User: The target is the archaeal UPF0235 protein LFW1441_00406, and the binder is an antibody Fv.

Target: MRFVVRVTPNAKETAFFMRDGVFCCRLKAKPLEGKANRELEETLSEALGKKVKIVRGAKSREKTCETDANEDDLKKIFDAGVAEPGQKGQ

Starting design: VH: QVQLVQSGAEVKKPGSSVKVSCKASGGTSGISRFSWVRQAPGQGLEWMGGININEDTTNYAQKFQGRVTITADESSAYMELSSLRSEDTAVYYCATDTPYIVSRFFAYWGQGTLVTVSS VL: DIQMTQSPSTLSASVGDRVTITCRASQNIGDDLAWYQQKPGKAPNLLIYKASYLETGVPSRFSGSGSGTEFTLTISSLQPDDLATYYCQQYRLPITFGQGTKVEVK

Computed backbone of the complex, before any changes:
Amino acid sequence: MRFVVRVTPNAKETAFFMRDGVFCCRLKAKPLEGKANRELEETLSEALGKKVKIVRGAKSREKTCETDANEDDLKKIFDAGVAEPGQKGQ
Amino acid sequence: QVQLVQSGAEVKKPGSSVKVSCKASGGTSGISRFSWVRQAPGQGLEWMGGININEDTTNYAQKFQGRVTITADESSAYMELSSLRSEDTAVYYCATDTPYIVSRFFAYWGQGTLVTVSS
Amino acid sequence: DIQMTQSPSTLSASVGDRVTITCRASQNIGDDLAWYQQKPGKAPNLLIYKASYLETGVPSRFSGSGSGTEFTLTISSLQPDDLATYYCQQYRLPITFGQGTKVEVK
């Protein structure tokens, strides 16, 4: 299936989360082209256990990805956590 | 898979301190949070506190504030409990969330460390 | 602090029975809730997170439901391997657990 991810590069940690119904991620990679895209594909593929590729928006903060994972698999990763931002501690 | 291995059992006298270590190995690159949970004999689970190693922040349960210190490096966490009493006799677990997920549920647990406090 | 209250404290059921364990929060926690299984002498094992998402490798006879203040863990057909104590956990700060439900198989 195809899905959109909003990306924030140059973060302190790599993390996947949901904000206002949108799949979001923070990536450690600097805002250098290519590095953030590789990190997204590698880390999200690892988290899902299925290959993830960027198919549109390689230069955009909003990237279209493709995977063999289903929507429930995506929700198990993106919707698992606590709300962002404003949470203190852990 | 992430594995958490804790330091060995300890026997302590009242009034002393204990420091328990927890080392993470296997797919650890996405780990950013460690928590400590204890369980007294025959009792339930009790969260003591946790650390986010990327944000350099700690949170402690009010019951342990002032007696517990949680520290970490990239792959290990440490919990020190001071002014030990007999009611601190428990199994102490370290735990982490799922890598790459900002959460506070615990996907991975250490094997537990028995700390016995007796005179 | 958010108090979590489980019921029952102890439950005895036959193999094949449908088992339901309830967890109530003292205030609204949305779906920020996890369930754990703990067998004697072992660390807890994650079953369910976000109230209803089944952790990888957990048998499909386990399910979770609820939101807000009332949550349930259901075992659709109790098996002998399900002998354990079950804990709910809310994951806002500070983290708190329910007191546990011991499940015994007749």
């Amino acid at each position: 299936m195809r899905f959109v991810v909003r990306v924030t590069p140059n973060a302190k940690e790599t993390a996947f989360f949901m904000r206002d119904g949108v799949f979001c991620c923070r990536l450690k990679a600097k805002p250098l082209e290519g590095k953030a895209n590789r990190e997204l594909e590698e880390t999200l593929s690892e988290a899902l256990g299925k290959k993830v590729k960027i198919v549109r928006g390689a230069k955009s903060r909003e990237k279209t990805c493709e995977t063999d994972a289903n929507e429930d698999d995506l929700k198990k990763i993106f919707d698992a956590g606590v709300a962002e931002p404003g949470q203190k501690g852990q | 898979q992430v594995q958490l291995v804790q330091s060995g059992a300890e026997v302590k006298k009242p009034g002393s301190s204990v420091k328990v270590s927890c080392k993470a190995s296997g797919g650890t690159s996405g780990i950013s949070r460690f928590s400590w949970v204890r369980q007294a004999p025959g009792q339930g689970l009790e969260w003591m506190g946790g650390i986010n190693i990327n944000e350099d922040t700690t949170n402690y349960a009010q019951k342990f504030q002032g007696r517990v210190t949680i520290t970490a490096d990239e792959s290990s966490a440490y919990m020190e409990l001071s002014s030990l009493r007999s009611e601190d006799t428990a199994v102490y677990y370290c735990a982490t969330d799922t890598p790459y997920i900002v959460s506070r549920f615990f996907a991975y647990w250490g094997q537990g460390t028995l700390v016995t406090v007796s005179s | 602090d958010i108090q979590m209250t489980q019921s029952p404290s102890t439950l005895s059921a036959s193999v094949g029975d449908r088992v339901t364990i309830t967890c109530r929060a003292s205030q609204n926690i949305g779906d920020d809730l996890a369930w754990y299984q703990q067998k004697p002498g072992k660390a807890p094992n994650l079953l369910i997170y976000k109230a209803s998402y089944l952790e990888t490798g957990v048998p499909s006879r386990f399910s979770g439901s609820g939101s807000g203040t009332e949550f349930t863990l259901t075992i659709s057909s109790l098996q002998p391997d399900d002998l354990a104590t079950y804990y709910c956990q809310q994951y806002r700060l500070p983290i708190t657990f329910g007191q546990g439900t011991k499940v015994e198989v007749k």

Where is the site?

Advisor: It spans Lys12 to Phe16, helical patches around Glu46 and Ala80, and the tail ending at Gln90. Target residues have no prefix, while H: and L: mark the binder's heavy and light chains, each numbered sequentially. However plausible, all structures and binding effects here are computed, not measured.

User: H:Tyr100, in CDR-H3, lies against Thr14, Phe16, Thr43 and Glu46, hydrogen-bonding to Glu46 and, backbone to backbone, to Phe16. Does H:Tyr100 to Leu send predicted binding up or down, or leave it flat?

Advisor: Far down from the start, with no reliable pose. Leucine probably cannot replace the broad ring and its hydroxyl.

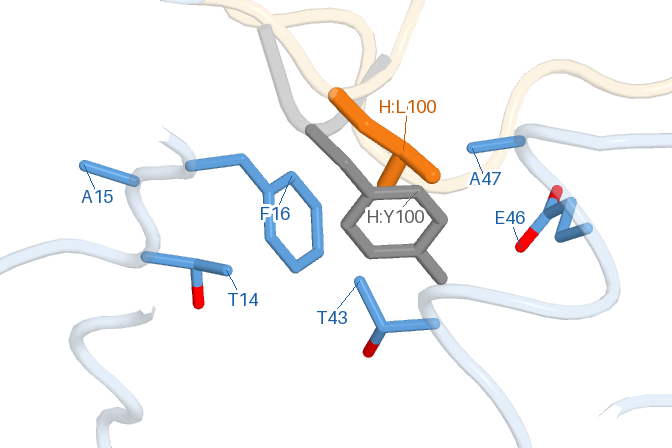
H:Tyr100 to Leu near Phe16, Thr43 and Glu46, with the old side chain gray, the new orange and target residues blue. Throughout, dashed lines are the polar contacts of just the one model drawn; only those that persist from model to model count as bonds in the text.

User: What affinity change is expected from H:Tyr100 to Met, at that same patch?

Advisor: A large decrease, again without a dependable pose. Flexibility apparently does not make up for losing tyrosine's shape and hydrogen bond. The start remains the incumbent, the best design so far.

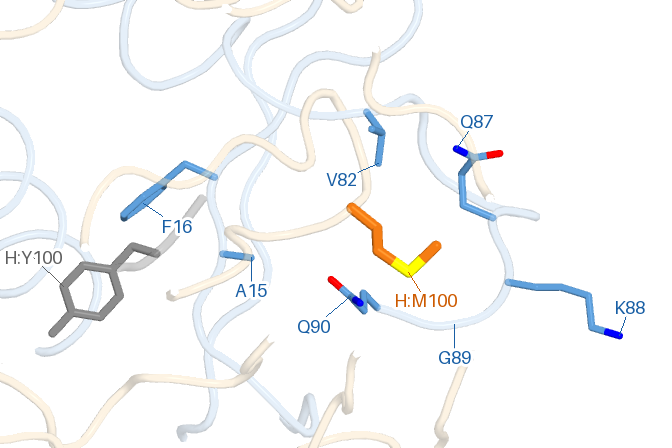
H:Tyr100 to Met, overlaid on the earlier pose, with Ala15, Phe16 and Val82.

User: H:Ser35, in CDR-H1, has no lasting target contact. Is H:Ser35 to Thr predicted to bind better?

Advisor: No, comparably, so the incumbent stays. Threonine also makes no lasting contact, which may be why its extra methyl matters little.

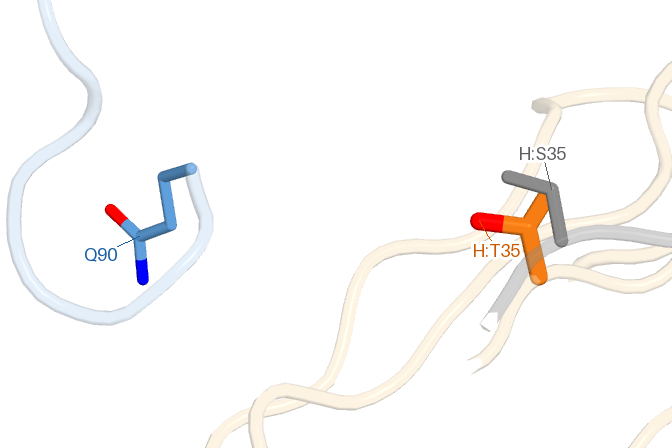
H:Ser35 to Thr, with Gln90.

User: H:Gly50 does not engage the target, while H:Arg104 hydrogen-bonds to the Gln90 backbone. Do H:Gly50 to Gln and H:Arg104 to Trp weaken modelled binding?

Advisor: Yes, it is weaker. The glutamine makes no steady contact, and tryptophan only grazes Pro85 and Gly86. The pose shifts, and the light chain gains contact with Lys88 but loses Val82 packing and hydrogen bonds to Lys76 and Gly81. Added bulk at either position could be responsible.

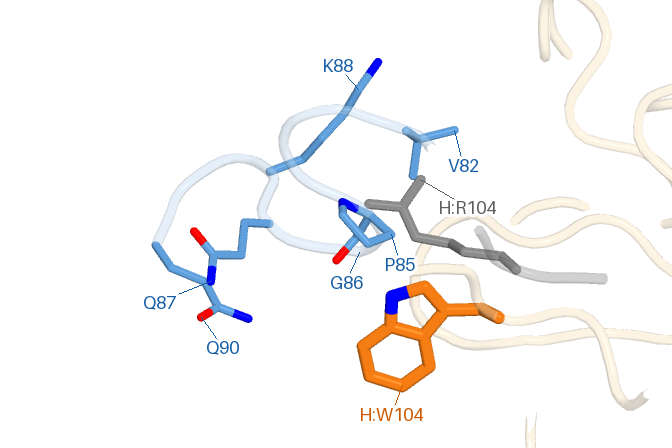
H:Arg104 to Trp, with Pro85, Gly86 and Gln90.

User: H:Phe105, in CDR-H3, rests on Ala80. Is H:Phe105 to Val expected to make binding less effective?

Advisor: Yes, far less, and no trustworthy pose emerges. Valine may be too short to reach Ala80 or support the surrounding loop.

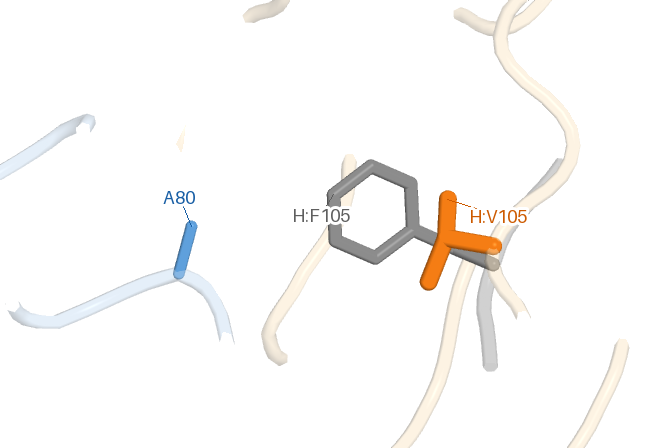
H:Phe105 to Val, with Ala80.

User: H:Phe34, in CDR-H1, makes no steady target contact. With H:Phe34 to Tyr, is predicted binding up, down or flat?

Advisor: About flat. The added hydroxyl finds no target partner, and the start is still the incumbent.

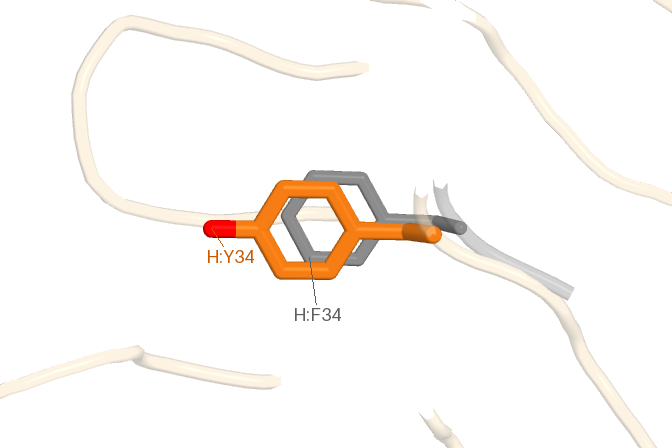
H:Phe34 to Tyr, with no target residue close enough to draw.

User: H:Asn52, in CDR-H2, sits against Gln90, and L:Asp32, in CDR-L1, brushes Gly81. What affinity change is expected from H:Asn52 to His with L:Asp32 to Ala?

Advisor: An increase, making this design the incumbent. Histidine hydrogen-bonds to Glu13, and alanine meets Val82. L:Lys50 gains a salt bridge and a backbone hydrogen bond with Asp79, while H:Asn54 leaves Glu13. Removing the aspartate may suit nonpolar Val82 and free the lysine, but neither mutation can be credited alone.

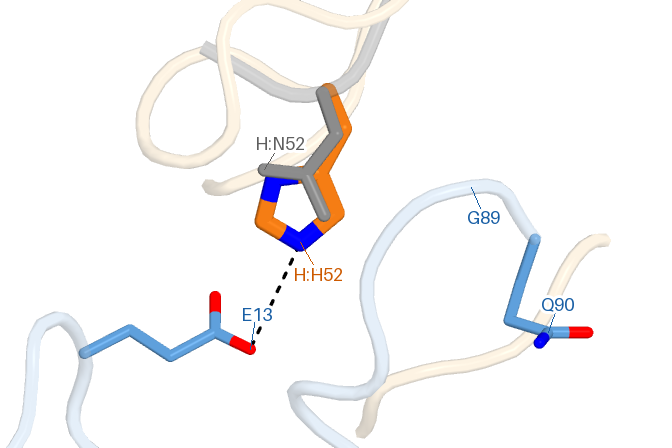
H:Asn52 to His, with Glu13, Gly89 and Gln90.

User: H:Glu55 skims Lys12, while L:Lys50 holds Asp79, touches Ala80 and hydrogen-bonds to the Gly81 backbone. Do H:Glu55 to Gln and L:Lys50 to His weaken predicted binding?

Advisor: Yes, it falls below the incumbent's. Glutamine only brushes Glu13, Pro85 and Gly86, and histidine keeps just the packing against Asp79, though H:Val102 gains contact with Ala15. Being shorter and mostly neutral, histidine probably serves Asp79 poorly.

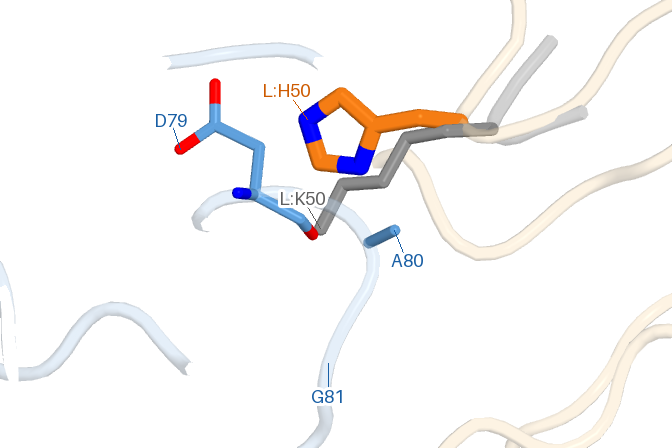
L:Lys50 to His, with Asp79, Ala80 and Gly81.

User: L:Tyr53 touches and hydrogen-bonds to Asp79, while L:Tyr91 bonds to the Ala80 backbone and lies against Val82. Is L:Tyr53 to Phe with L:Tyr91 to Gly predicted to bind better?

Advisor: No, far worse, with no credible pose. Both hydroxyls and one ring disappear, plausibly loosening the hold around Ala80, though each mutation's share is unknown.

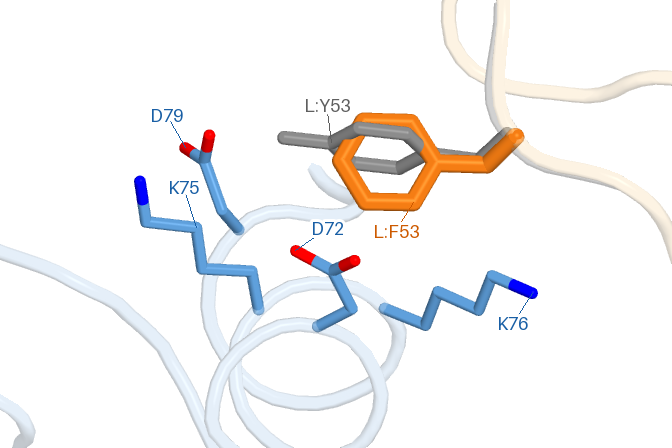
L:Tyr53 to Phe, overlaid on the earlier pose, with Lys76 and Asp79.

User: In CDR-H3, H:Asp97 has no stable target contact, and H:Val102 lightly touches Glu13, Ala15, Arg26 and Gly81. Do H:Asp97 to Asn and H:Val102 to Ser make modelled binding less effective?

Advisor: No, far more effective, and both enter the incumbent. Serine hydrogen-bonds to Glu13, H:Arg33 and H:Ser103 bond to the backbones of Pro85 and Ala80 respectively, and H:Asn54 meets Lys12. A small hydroxyl seems to suit this polar spot. H:Asn97 has no steady target contact, but removing its charge could help indirectly.

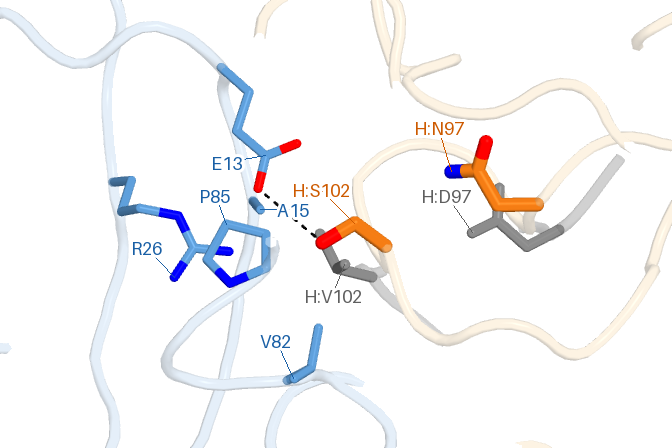
H:Val102 to Ser and H:Asp97 to Asn, with Glu13, Arg26 and Pro85.

User: Framework residue L:Tyr49 rests on Ala80, while L:Tyr53 lies along Lys76 and Asp79, hydrogen-bonding to the latter. What affinity change is expected from L:Tyr49 to Phe with L:Tyr53 to Arg?

Advisor: A decrease. Phenylalanine keeps the Ala80 contact, and arginine forms a salt bridge with Asp79, but L:Lys50 loses its own. H:Ser102 switches from Glu13 to Arg26, and H:Arg33 releases Pro85. Arginine may simply compete with the lysine while giving up the ring's packing.

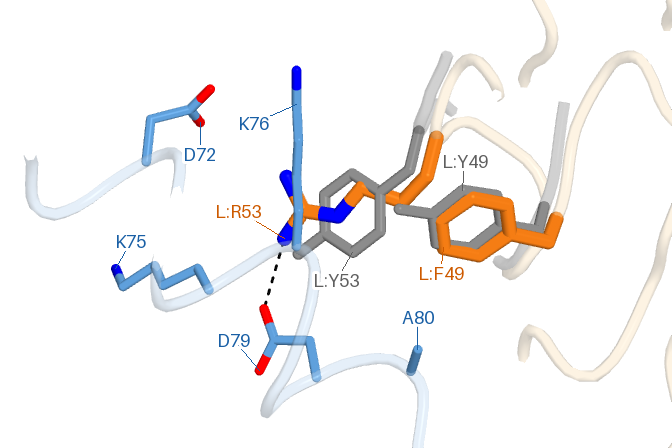
L:Tyr53 to Arg and L:Tyr49 to Phe, with Lys76, Asp79 and Ala80.

User: H:His52 and H:Ser102 both hydrogen-bond to Glu13. Is H:His52 to Asn with H:Ser102 to Val predicted to bind better?

Advisor: No, far worse. In a shifted pose, asparagine only grazes Glu13 and valine meets Ala83. New contacts, including a salt bridge from H:Arg33 to Glu13, apparently cannot offset losing both Glu13 hydrogen bonds and those from H:Arg33 to Pro85 and H:Ser103 to Ala80.

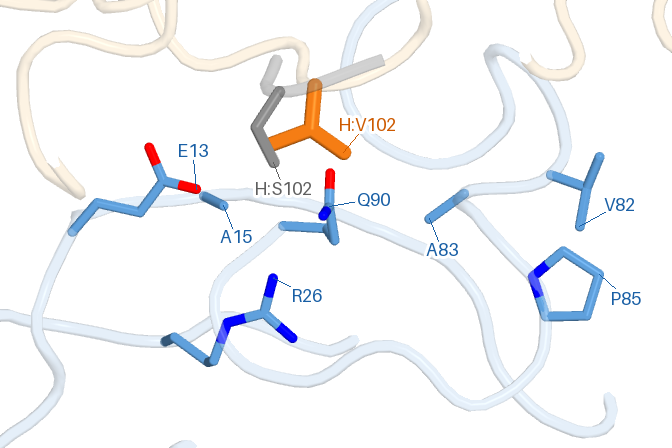
H:Ser102 to Val, with Glu13, Ala83 and Pro85.

User: H:Arg104 now skims Pro85 and Gln87, and L:Arg92 lies against Gln90. With H:Arg104 to Gln and L:Arg92 to Thr, is predicted binding up, down or flat?

Advisor: Down. Glutamine has no lasting contact, threonine just reaches Gly89, and H:Arg33 loses its Pro85 bond. The shorter side chains probably hold the target's tail less well.

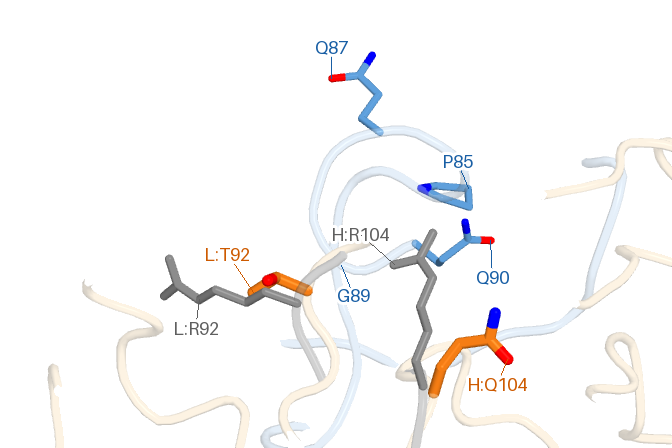
H:Arg104 to Gln and L:Arg92 to Thr, with Pro85, Gln87 and Gln90.

User: H:Ser102 bonds to Glu13, and L:Tyr49 covers Ala80. Do H:Ser102 to Ala and L:Tyr49 to Gly weaken computed binding?

Advisor: Yes, greatly. Alanine merely brushes Glu13 and nearby residues, glycine loses Ala80, and H:Arg33 releases Pro85, although L:Leu93 gains contact with Gln90. The missing hydroxyl, the missing ring or both could explain it.

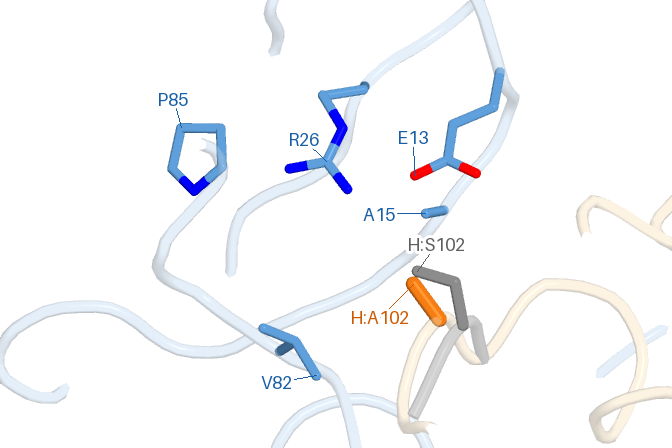
H:Ser102 to Ala, with Glu13, Ala15, Arg26 and Val82.

User: H:Thr98, in CDR-H3, has no steady target contact. Is H:Thr98 to Lys expected to make binding less effective?

Advisor: No, more effective, and the mutation is kept. Lysine makes no steady contact either, so the contacts do not explain the gain.

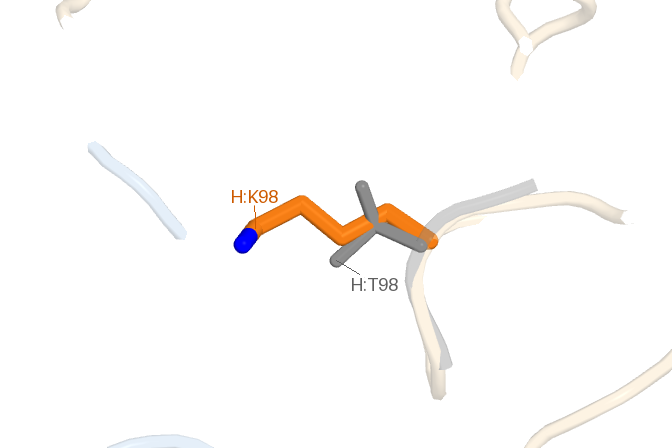
H:Thr98 to Lys, with no target residue close enough to draw.

User: Which design is best overall?

Advisor: The one combining H:Asn52 to His, H:Asp97 to Asn, H:Thr98 to Lys, H:Val102 to Ser and L:Asp32 to Ala. It is predicted to bind far better than the start, with a confidently modelled interface.

Final design: VH: QVQLVQSGAEVKKPGSSVKVSCKASGGTSGISRFSWVRQAPGQGLEWMGGIHINEDTTNYAQKFQGRVTITADESSAYMELSSLRSEDTAVYYCATNKPYISSRFFAYWGQGTLVTVSS VL: DIQMTQSPSTLSASVGDRVTITCRASQNIGDALAWYQQKPGKAPNLLIYKASYLETGVPSRFSGSGSGTEFTLTISSLQPDDLATYYCQQYRLPITFGQGTKVEVK

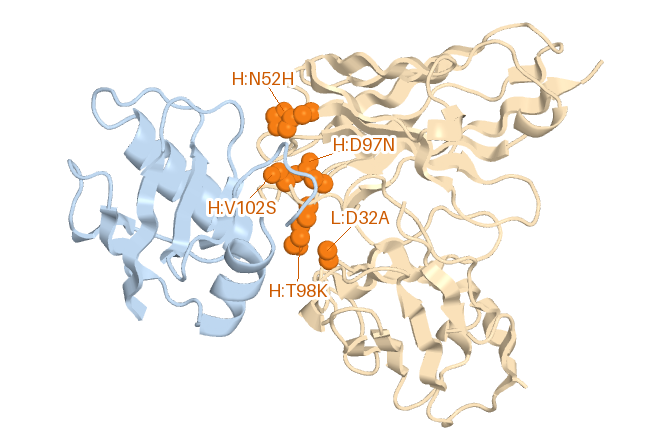
The final complex, with the target pale blue, the binder pale orange and the changed side chains as orange spheres.

User: What does this target want from a binder?

Advisor: The predictions favor hydrogen-bond donors around Glu13, namely H:Ser32, H:His52 and H:Ser102, and the ring and hydroxyl of H:Tyr100 against Phe16 and Glu46. Around Ala80 they favor large hydrophobic or aromatic side chains, retaining H:Ile101, H:Phe105, L:Tyr49 and L:Tyr91. Asp79 pairs with positive L:Lys50 and the hydroxyl of L:Tyr53, while the long side chains of H:Arg33 and H:Arg104 accompany hydrogen bonds to the tail's backbone.

Each accepted design also makes the binder more positive, although charge is not isolated as the cause. The predictions disfavor shrinking the interface aromatics, removing the Glu13 donors, or replacing the partners of Asp79 and the tail. Much of that evidence comes from paired mutations, so the case is clearest for keeping H:Tyr100 and H:Phe105.